Shaping a nanobody against a PqqD family protein

The surface covered by this nanobody is mostly a stretch of beta strands, with a loop at one side and a helical patch at the other. It belongs to the target, a PqqD family protein from Thermoprotei.

The target sequence is: MLGFEEIKSKKPLKQGIELGVEGENYIVSLDEERTYALSLSAYYVWQMCEGTKNVEELIHQISEELKASPEATLSEEELREPVTLILNQLAEVGLIKFVD

The starting nanobody is: QVQLQESGGGLVQPGGSLRLSCAASGFTFSDYIMSWVRQAPGEGREWVSYISSSGGSTYYADSVKGRFTIARDNVKNTLYLLMDSLKSDDTAVYYCARLEYGKEVIGFTELRTVWGQGTQVTVSS

Predicted complex (target, then binder):
């Protein structure tokens, strides 16, 4: 499990394909043996992993997009830990890889 | 007691059509994501199609898009794959598969696959 300071300069790139929606979950698959139901939060982060922005830049972008939402409650600094946790979990199962 | 029984496979000429069925028993069919997966001779397994538990969300592999249709009947507990414009490359064993929630992690849940026995589809002149 890596902390924010350890990954902030790395660029995550999403892996897999989107199969569809099941209830409130987003179904993403690497292959027929590795398929996952992502929460909205995990899916949002996964979708943003285009391999062009590092983790610090992604968290900044998430913070800016959340400010446009009337339900936004977390600052950019407060997003660091939960976003880092999601990224570590996605990497653990292969749904992202770090390209830089 | 979970059972997935495929039927409707067989030998068909190129350009022909088949309808595969998968009869489900031993579980609440309408609660589960269902899919079709195929395995051609000497090859790995390949996703063919996916359908959400309600039937409202579907996916098709590029190789079959526009030719195959997945459908489900939650009253009869049956999954279907309607195959049109069949090609020799469609020759494979076709498996009905149930996806179910397994290991939960933060932000997402792994889906486990439960397989049927398979039905052979052979497209040959």
């Amino acid at each position: 499990m890596l902390g924010f300071e350890e990954i902030k300069s790395k660029k995550p790139l999403k892996q897999g394909i989107e199969l569809g929606v099941e209830g409130e979950n987003y179904i993403v698959s690497l292959d027929e043996e590795r398929t996952y139901a992502l929460s909205l939060s995990a899916y949002y982060v996964w979708q943003m992993c285009e391999g062009t922005k590092n983790v610090e830049e992604l968290i900044h972008q998430i913070s800016e997009e959340l400010k446009a939402s009337p339900e936004a409650t977390l600052s950019e600094e407060e997003l660091r830990e939960p976003v880092t946790l999601i990224l570590n979990q996605l990497a653990e199962v292969g749904l992202i890889k770090f390209v830089d | 007691q979970v059972q997935l029984q495929e039927s409707g496979g067989g030998l068909v000429q190129p350009g022909g059509s088949l309808r595969l069925s998968c009869a489900a028993s031993g579980f609440t069919f309408s609660d589960y994501i269902m899919s079709w997966v195929r395995q051609a001779p000497g090859e790995g397994r390949e996703w063919v199609s996916y359908i959400s538990s309600s039937g409202g969300s579907t996916y098709y592999a590029d190789s079959v898009k526009g030719r195959f249709t997945i459908a489900r009947d939650n009253v009869k507990n049956t999954l279907y794959l309607l195959m049109d414009s069949l090609k020799s490359d469609d020759t494979a064993v076709y498996y009905c598969a149930r996806l179910e929630y397994g290991k939960e992690v933060i932000g997402f849940t792994e889906l486990r696959t439960v397989w049927g026995q398979g039905t052979q589809v052979t497209v040959s002149s």

Every structure and every effect on binding here comes from a computer prediction of the interface, not from measurement. Residues are numbered sequentially along each chain, without an antibody numbering scheme. Each round mutates the incumbent, the best binder so far.

1. What does Y101F do in CDR3? Predicted binding is weaker, and the starting design stays. The binder's tyrosine hydrogen-bonds to target N25 and rests against target A37, whereas the mutant cannot be placed reliably. Phenylalanine keeps the ring but lacks the hydroxyl, which suggests that the bond to N25 matters.

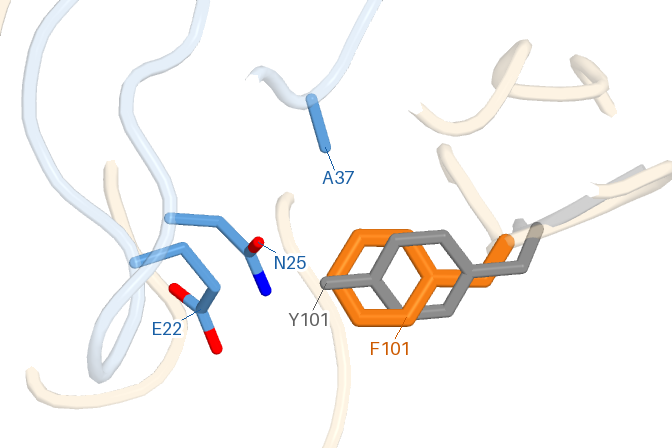
Y101F is shown with the old side chain in gray, the new one in orange, and target E22, N25 and A37 in blue. Here and below, any dashes link polar atoms that lie close in one sampled model; the discussion ignores those that don't recur across predictions.

2. How does Y50R/T113N fare, with one mutation in CDR2 and one in CDR3? It makes predicted binding far weaker and is dropped. Binder Y50 lies on target L19 and I27, and binder T113 hydrogen-bonds to the backbone of target E32. No dependable complex emerges for the mutant. A charged arginine plausibly suits that hydrophobic patch poorly, but the two effects cannot be separated.

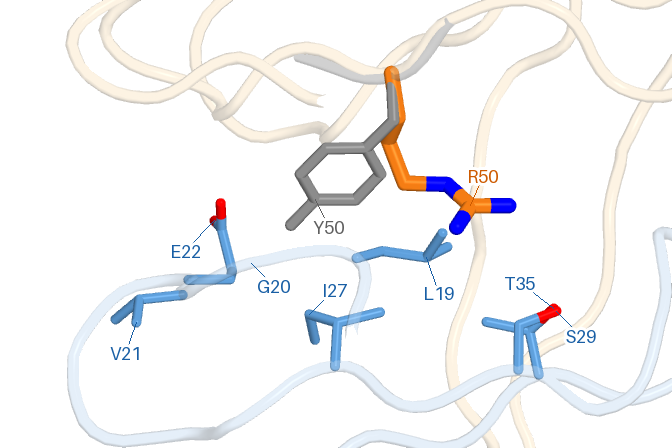
Y50R is shown near target L19, I27 and S29, with the variant laid onto the earlier design's pose.

3. What about T113I alone? Predicted binding is stronger, and this becomes the incumbent. The hydrogen bond to the backbone of target E32 gives way to packing against that loop residue. Elsewhere, binder Y50 and S57 gain packing on target G20 and V21 respectively, while binder L111 loses it on target A37. Glutamate has a hydrocarbon stem beneath its charge, which may be what suits isoleucine.

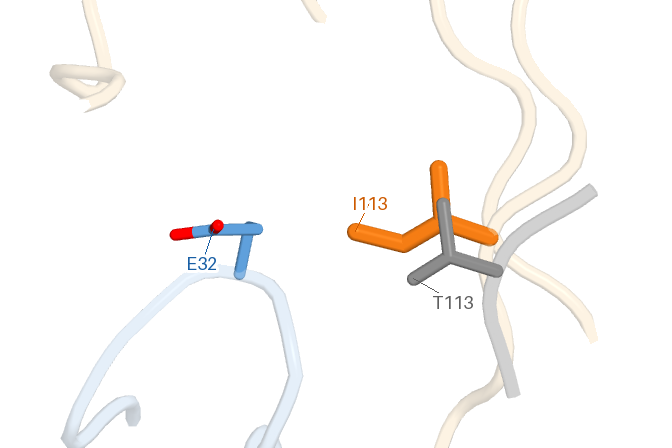
T113I is shown beside target E32.

4. Does S57V suit CDR2? No, predicted binding is much weaker, so serine stays. It sits against target V21 and hydrogen-bonds to that residue's backbone. Valine has no hydroxyl to offer the strand and adds branched bulk. Either could be the cause, though the mutant's placement is too uncertain to tell.

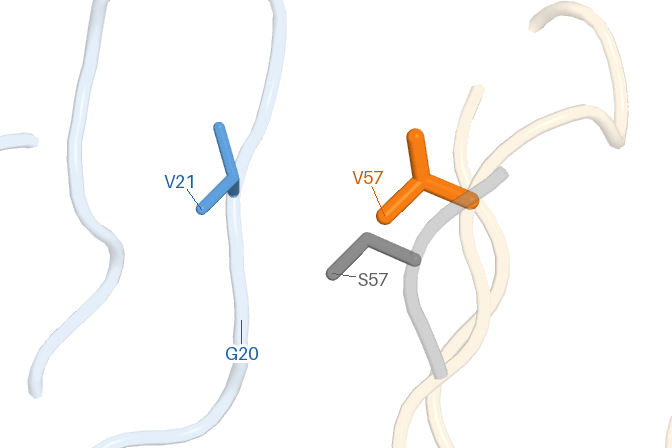
S57V is shown with target G20 and V21.

5. What happens a little further along, with T58F/Y59V? The pair gives far weaker predicted binding and is set aside. Binder T58 only grazes target L19, while binder Y59 covers target I17 and L19. The mutant has no trustworthy pose, but a reasonable guess is that valine is too short to replace the ring over those hydrophobic side chains.

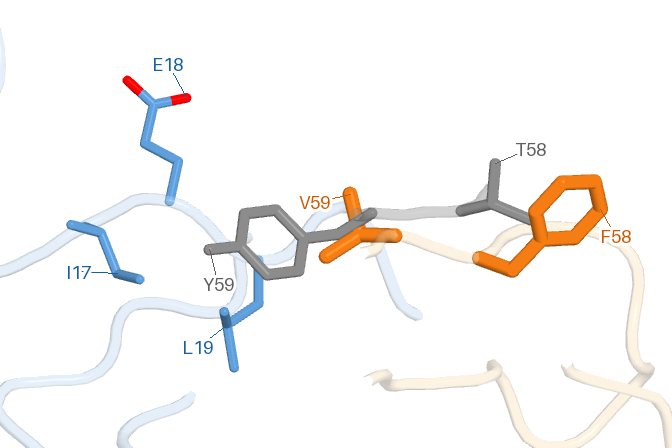
T58F/Y59V is shown with target I17, E18 and L19.

6. And if CDR2 takes larger side chains, as in S53H/Y59W? Predicted binding is again far weaker, and the incumbent stands. Binder S53 hydrogen-bonds to target E22 through both backbone and side chain, and binder Y59 rests on target I17 and L19. The larger rings may disturb either fit, but without a reliable structure neither can be singled out.

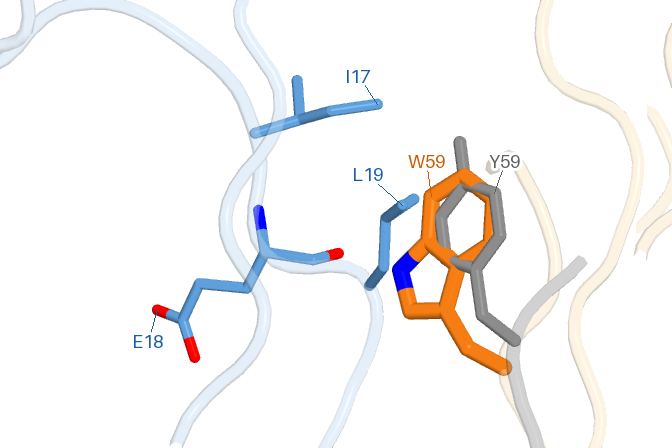
Y59W is shown with target I17, E18 and L19.

7. What comes of adding a hydroxyl in CDR3, through F108Y? Stronger predicted binding follows, and the mutation is carried forward. Both rings nestle against target Y36 and L38 on a strand and target Q89 and V93 on a helix. A polar tip might suit the edge of this patch, but the unchanged contacts do not explain the gain.

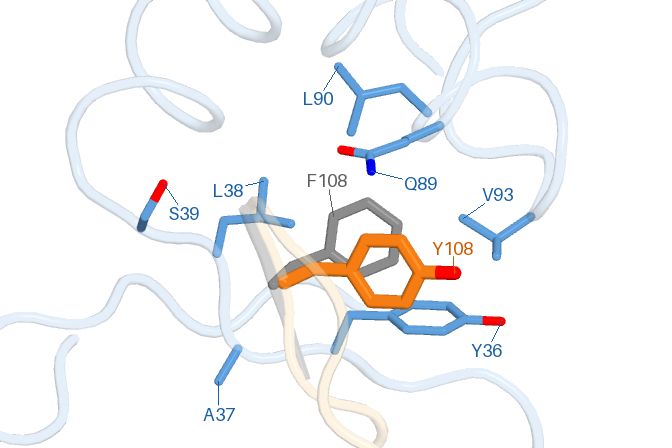
F108Y is shown among target Y36, L38, Q89 and V93.

8. How does the interface take Y50F/T109S, which trims two side chains? Predicted binding is weaker, so neither mutation is kept. Binder F50 still covers target L19, G20 and I27, but loses the hydrogen bond that the incumbent's tyrosine makes to the backbone of target V21. Binder S109 keeps threonine's backbone pairing with target A37, and binder L111 regains packing there. The missing hydroxyl is the likelier cause, although it is not tested alone.

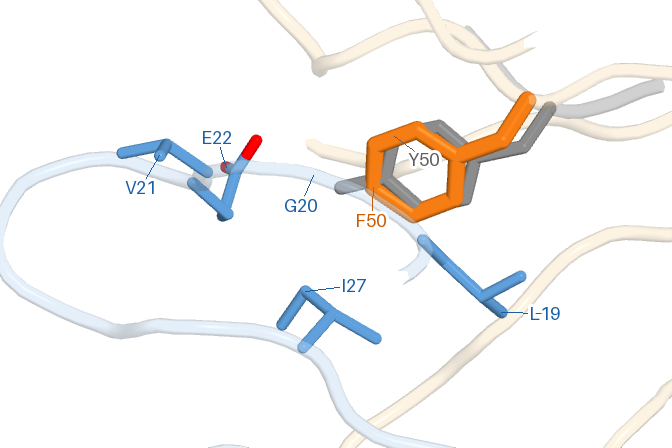
Y50F is shown with target L19, G20, V21 and I27.

9. What does S52R do near an acidic target residue? It leaves predicted binding far weaker and is discarded. This CDR2 serine only brushes target V21 and E22, and arginine merely skims target E22 and G23, forming no salt bridge. Binder Y101 gains a hydrogen bond to target E22, but binder I33 loses target I27, and framework W47 loses its bond to target S29 and its packing on target E32. The long side chain appears to shift the whole binder.

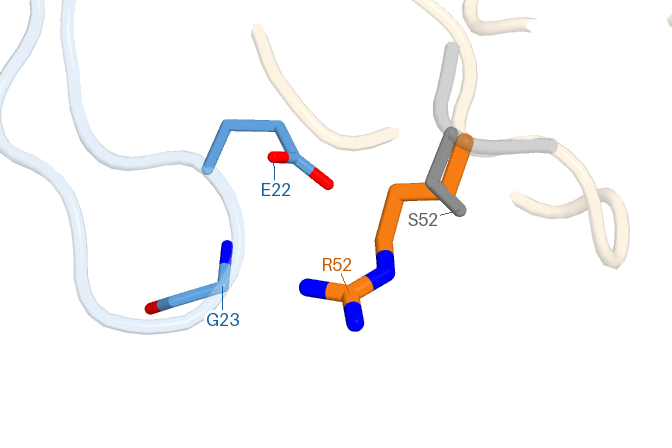
S52R is shown near target E22 and G23, with the old binder laid onto the new pose.

10. Where does Y101K/E110L take CDR3? Toward much weaker predicted binding, so the incumbent remains. The pair removes the tyrosine that engages target N25 and A37, along with the glutamate lying against target Y36, and the resulting pose is uncertain. A cost for losing Y101 would agree with round 1, though E110L may contribute.

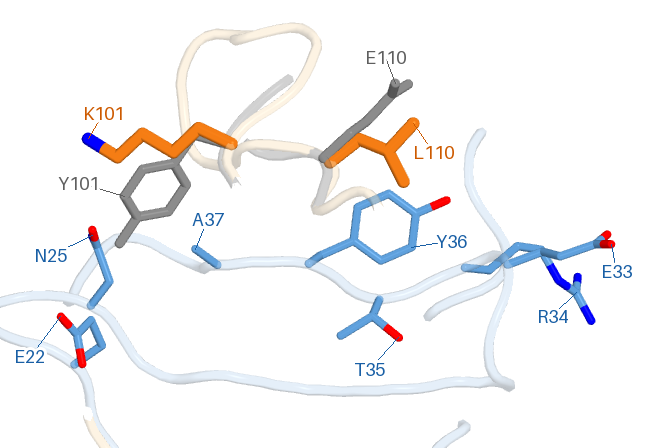
Y101K/E110L is shown with target N25, R34, Y36 and A37.

11. What about two new aromatic rings, T58F/I106Y? Predicted binding is stronger, giving a new incumbent. Binder F58, like threonine, hardly reaches target L19. In CDR3, the backbone hydrogen bond from I106 to target Q89 is replaced by tyrosine packing on target L85 and I86. Covering this hydrophobic helix surface may help, although the credit belongs to the pair. That T58F is tolerated here also points toward Y59V as the trouble in round 5.

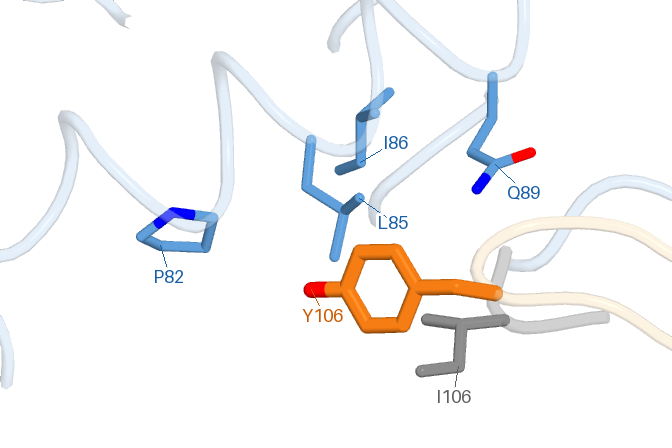
I106Y is shown with target P82, L85, I86 and Q89.

12. What if position 106 reverts while its neighbor gains a side chain, in Y106I/G107N? Predicted binding grows stronger again, and both mutations are kept. The restored isoleucine gives up tyrosine's packing and only lightly meets target L85 and Q89. Binder N107 preserves glycine's backbone hydrogen bonds to target S39, adds packing on target I86 and Q89, and hydrogen-bonds to Q89. Its amide suits glutamine's, so asparagine plausibly takes over the hold on the helix, though it is not tested alone.

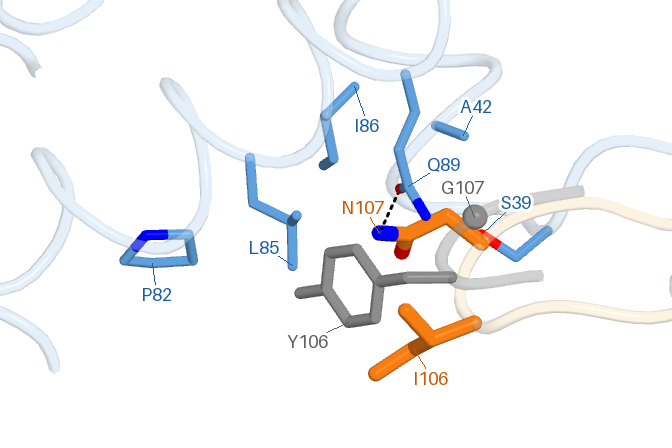
Y106I/G107N is shown with target S39, L85, I86 and Q89.

13. Does it matter if Y108F now removes the hydroxyl next door? It does: predicted binding is far weaker, and tyrosine stays. Either ring contacts target Y36, L38, Q89 and V93, so the contacts again offer no explanation. Still, the preference for tyrosine now holds in two different backgrounds.

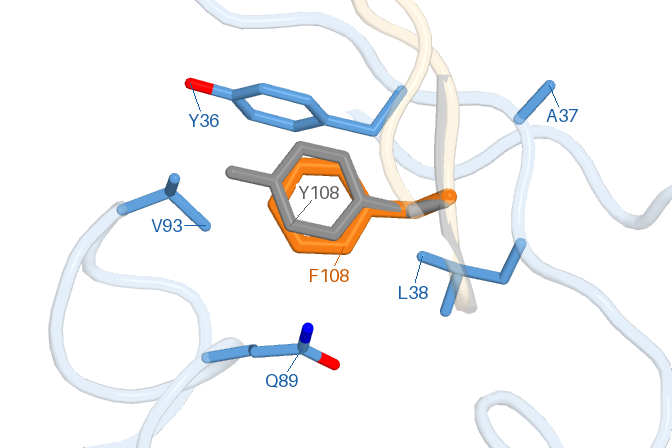
Y108F is shown among target Y36, L38, Q89 and V93.

14. Does S52K behave differently from arginine at that site? No, it too makes predicted binding far weaker and is dropped. Lysine does lie against target E22, which serine scarcely reaches, but no salt bridge forms. As in round 9, binder I33 loses target I27, and binder W47 loses its bond to target S29 and its packing on target E32. The repeat suggests that a long side chain here unseats the binder.

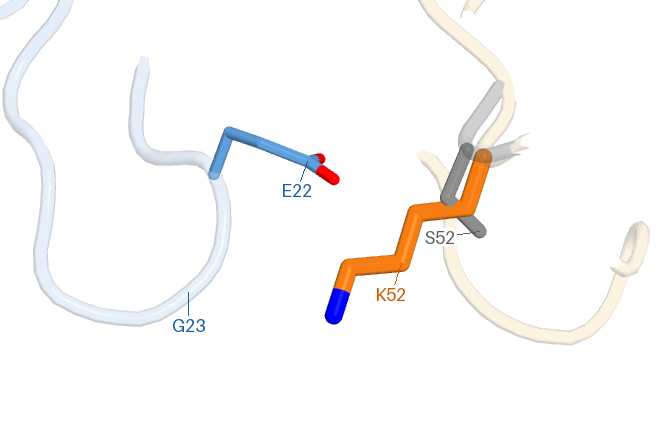
S52K is shown near target E22 and G23, with the old binder laid onto the new pose.

15. How about the opposite charge together with a CDR1 ring, I33F/S52E? Much weaker predicted binding results, and the incumbent holds. Binder F33 keeps isoleucine's contact with target E22 but loses target I27. Binder E52 gains packing on target V21 and E22 and a hydrogen bond to the backbone of target G23, while binder S57 loses its packing on V21. The new glutamate lies close to the like charge of E22, so repulsion and lost packing may outweigh the additions.

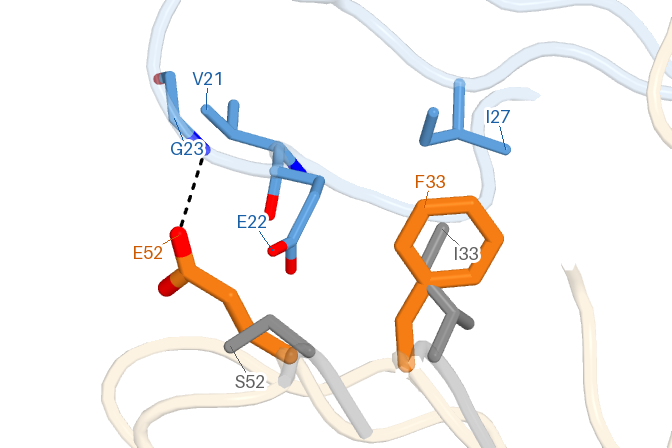
I33F/S52E is shown with target V21, E22, G23 and I27.

16. What does I113K do opposite target E32? Predicted binding becomes far weaker, so isoleucine is retained. The incumbent packs against that glutamate, while the lysine variant has no credible docked arrangement. Opposite charges need not pair well on an exposed loop, and this site seems to prefer compact nonpolar contact.

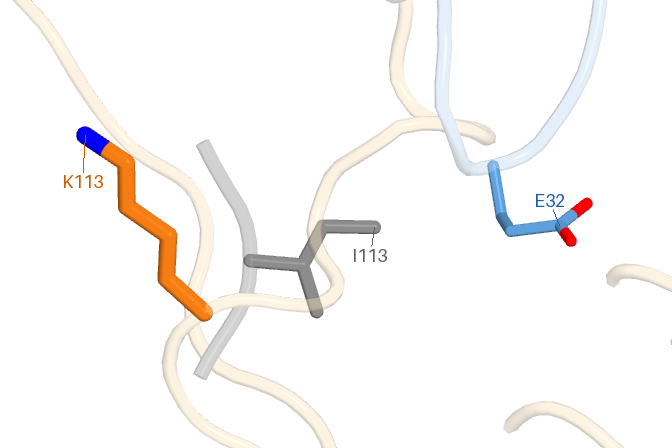
I113K is shown beside target E32, with the variant laid onto the earlier design's pose.

17. How does CDR2 respond to S53R/S57L? Predicted binding is far weaker, and the pair is rejected. Binder R53 forms a salt bridge with target E22 in place of serine's hydrogen bonds. Binder L57 loses the bond to the backbone of target V21 and is left just grazing it. Binder I33, Y50 and Y59 also lose packing on target I27, G20 and I17 respectively. The added bulk probably pushes the loop off the strands, costing more than the salt bridge returns.

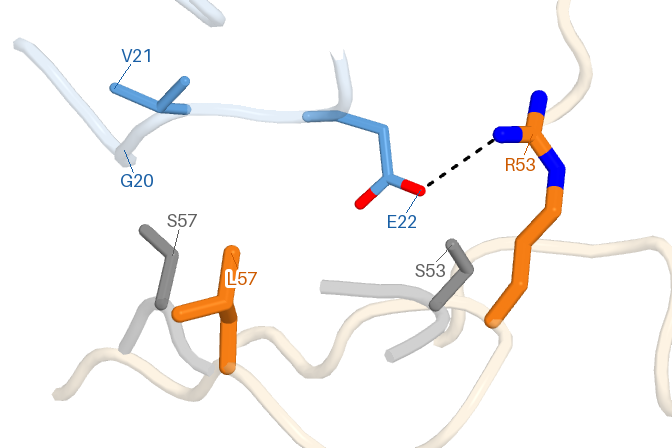
S53R/S57L is shown with target G20, V21 and E22.

The best design is the incumbent from round 12. It carries T58F/G107N/F108Y/T113I, and its predicted binding is far stronger than that of the start.

Its sequence is: QVQLQESGGGLVQPGGSLRLSCAASGFTFSDYIMSWVRQAPGEGREWVSYISSSGGSFYYADSVKGRFTIARDNVKNTLYLLMDSLKSDDTAVYYCARLEYGKEVINYTELRIVWGQGTQVTVSS

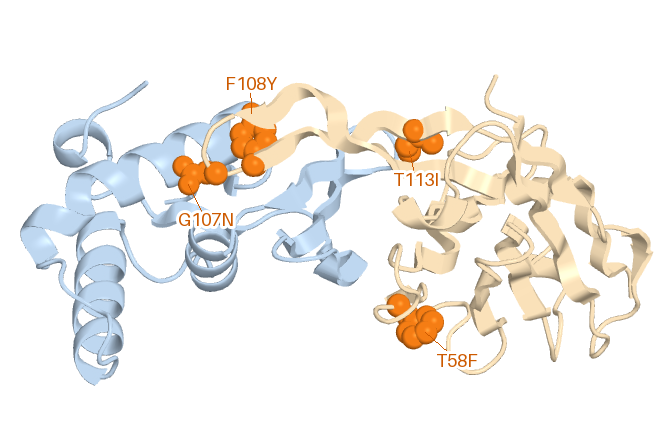
The final complex shows the target in pale blue and the binder in pale orange, with the side chains of T58F/G107N/F108Y/T113I as orange spheres.

What, then, does this target want? The predictions favor a CDR3 whose backbone at 107, 109 and 111 pairs with target S39, A37 and T35. On that foundation they favor tyrosine at 108 between strand and helix, tyrosine at 101 to reach target N25, and isoleucine at 113 against target E32, which framework R45, W47 and W115 also contact. Asparagine at 107 appears to suit target Q89, though it arrives as half of a pair, and any contribution from binder F58 is unresolved.

Across the strands, the predictions favor binder I33, Y50 and Y59 over the hydrophobic patch of target I17, L19 and I27. They also favor small serines at binder 52, 53 and 57, with the last two hydrogen-bonding to target E22 and the backbone of target V21, although the evidence for 33, 50, 53 and 59 comes only from paired mutations. They argue against stripping hydroxyls from the interface tyrosines, enlarging those serines, or adding long positive side chains simply because a target glutamate is near.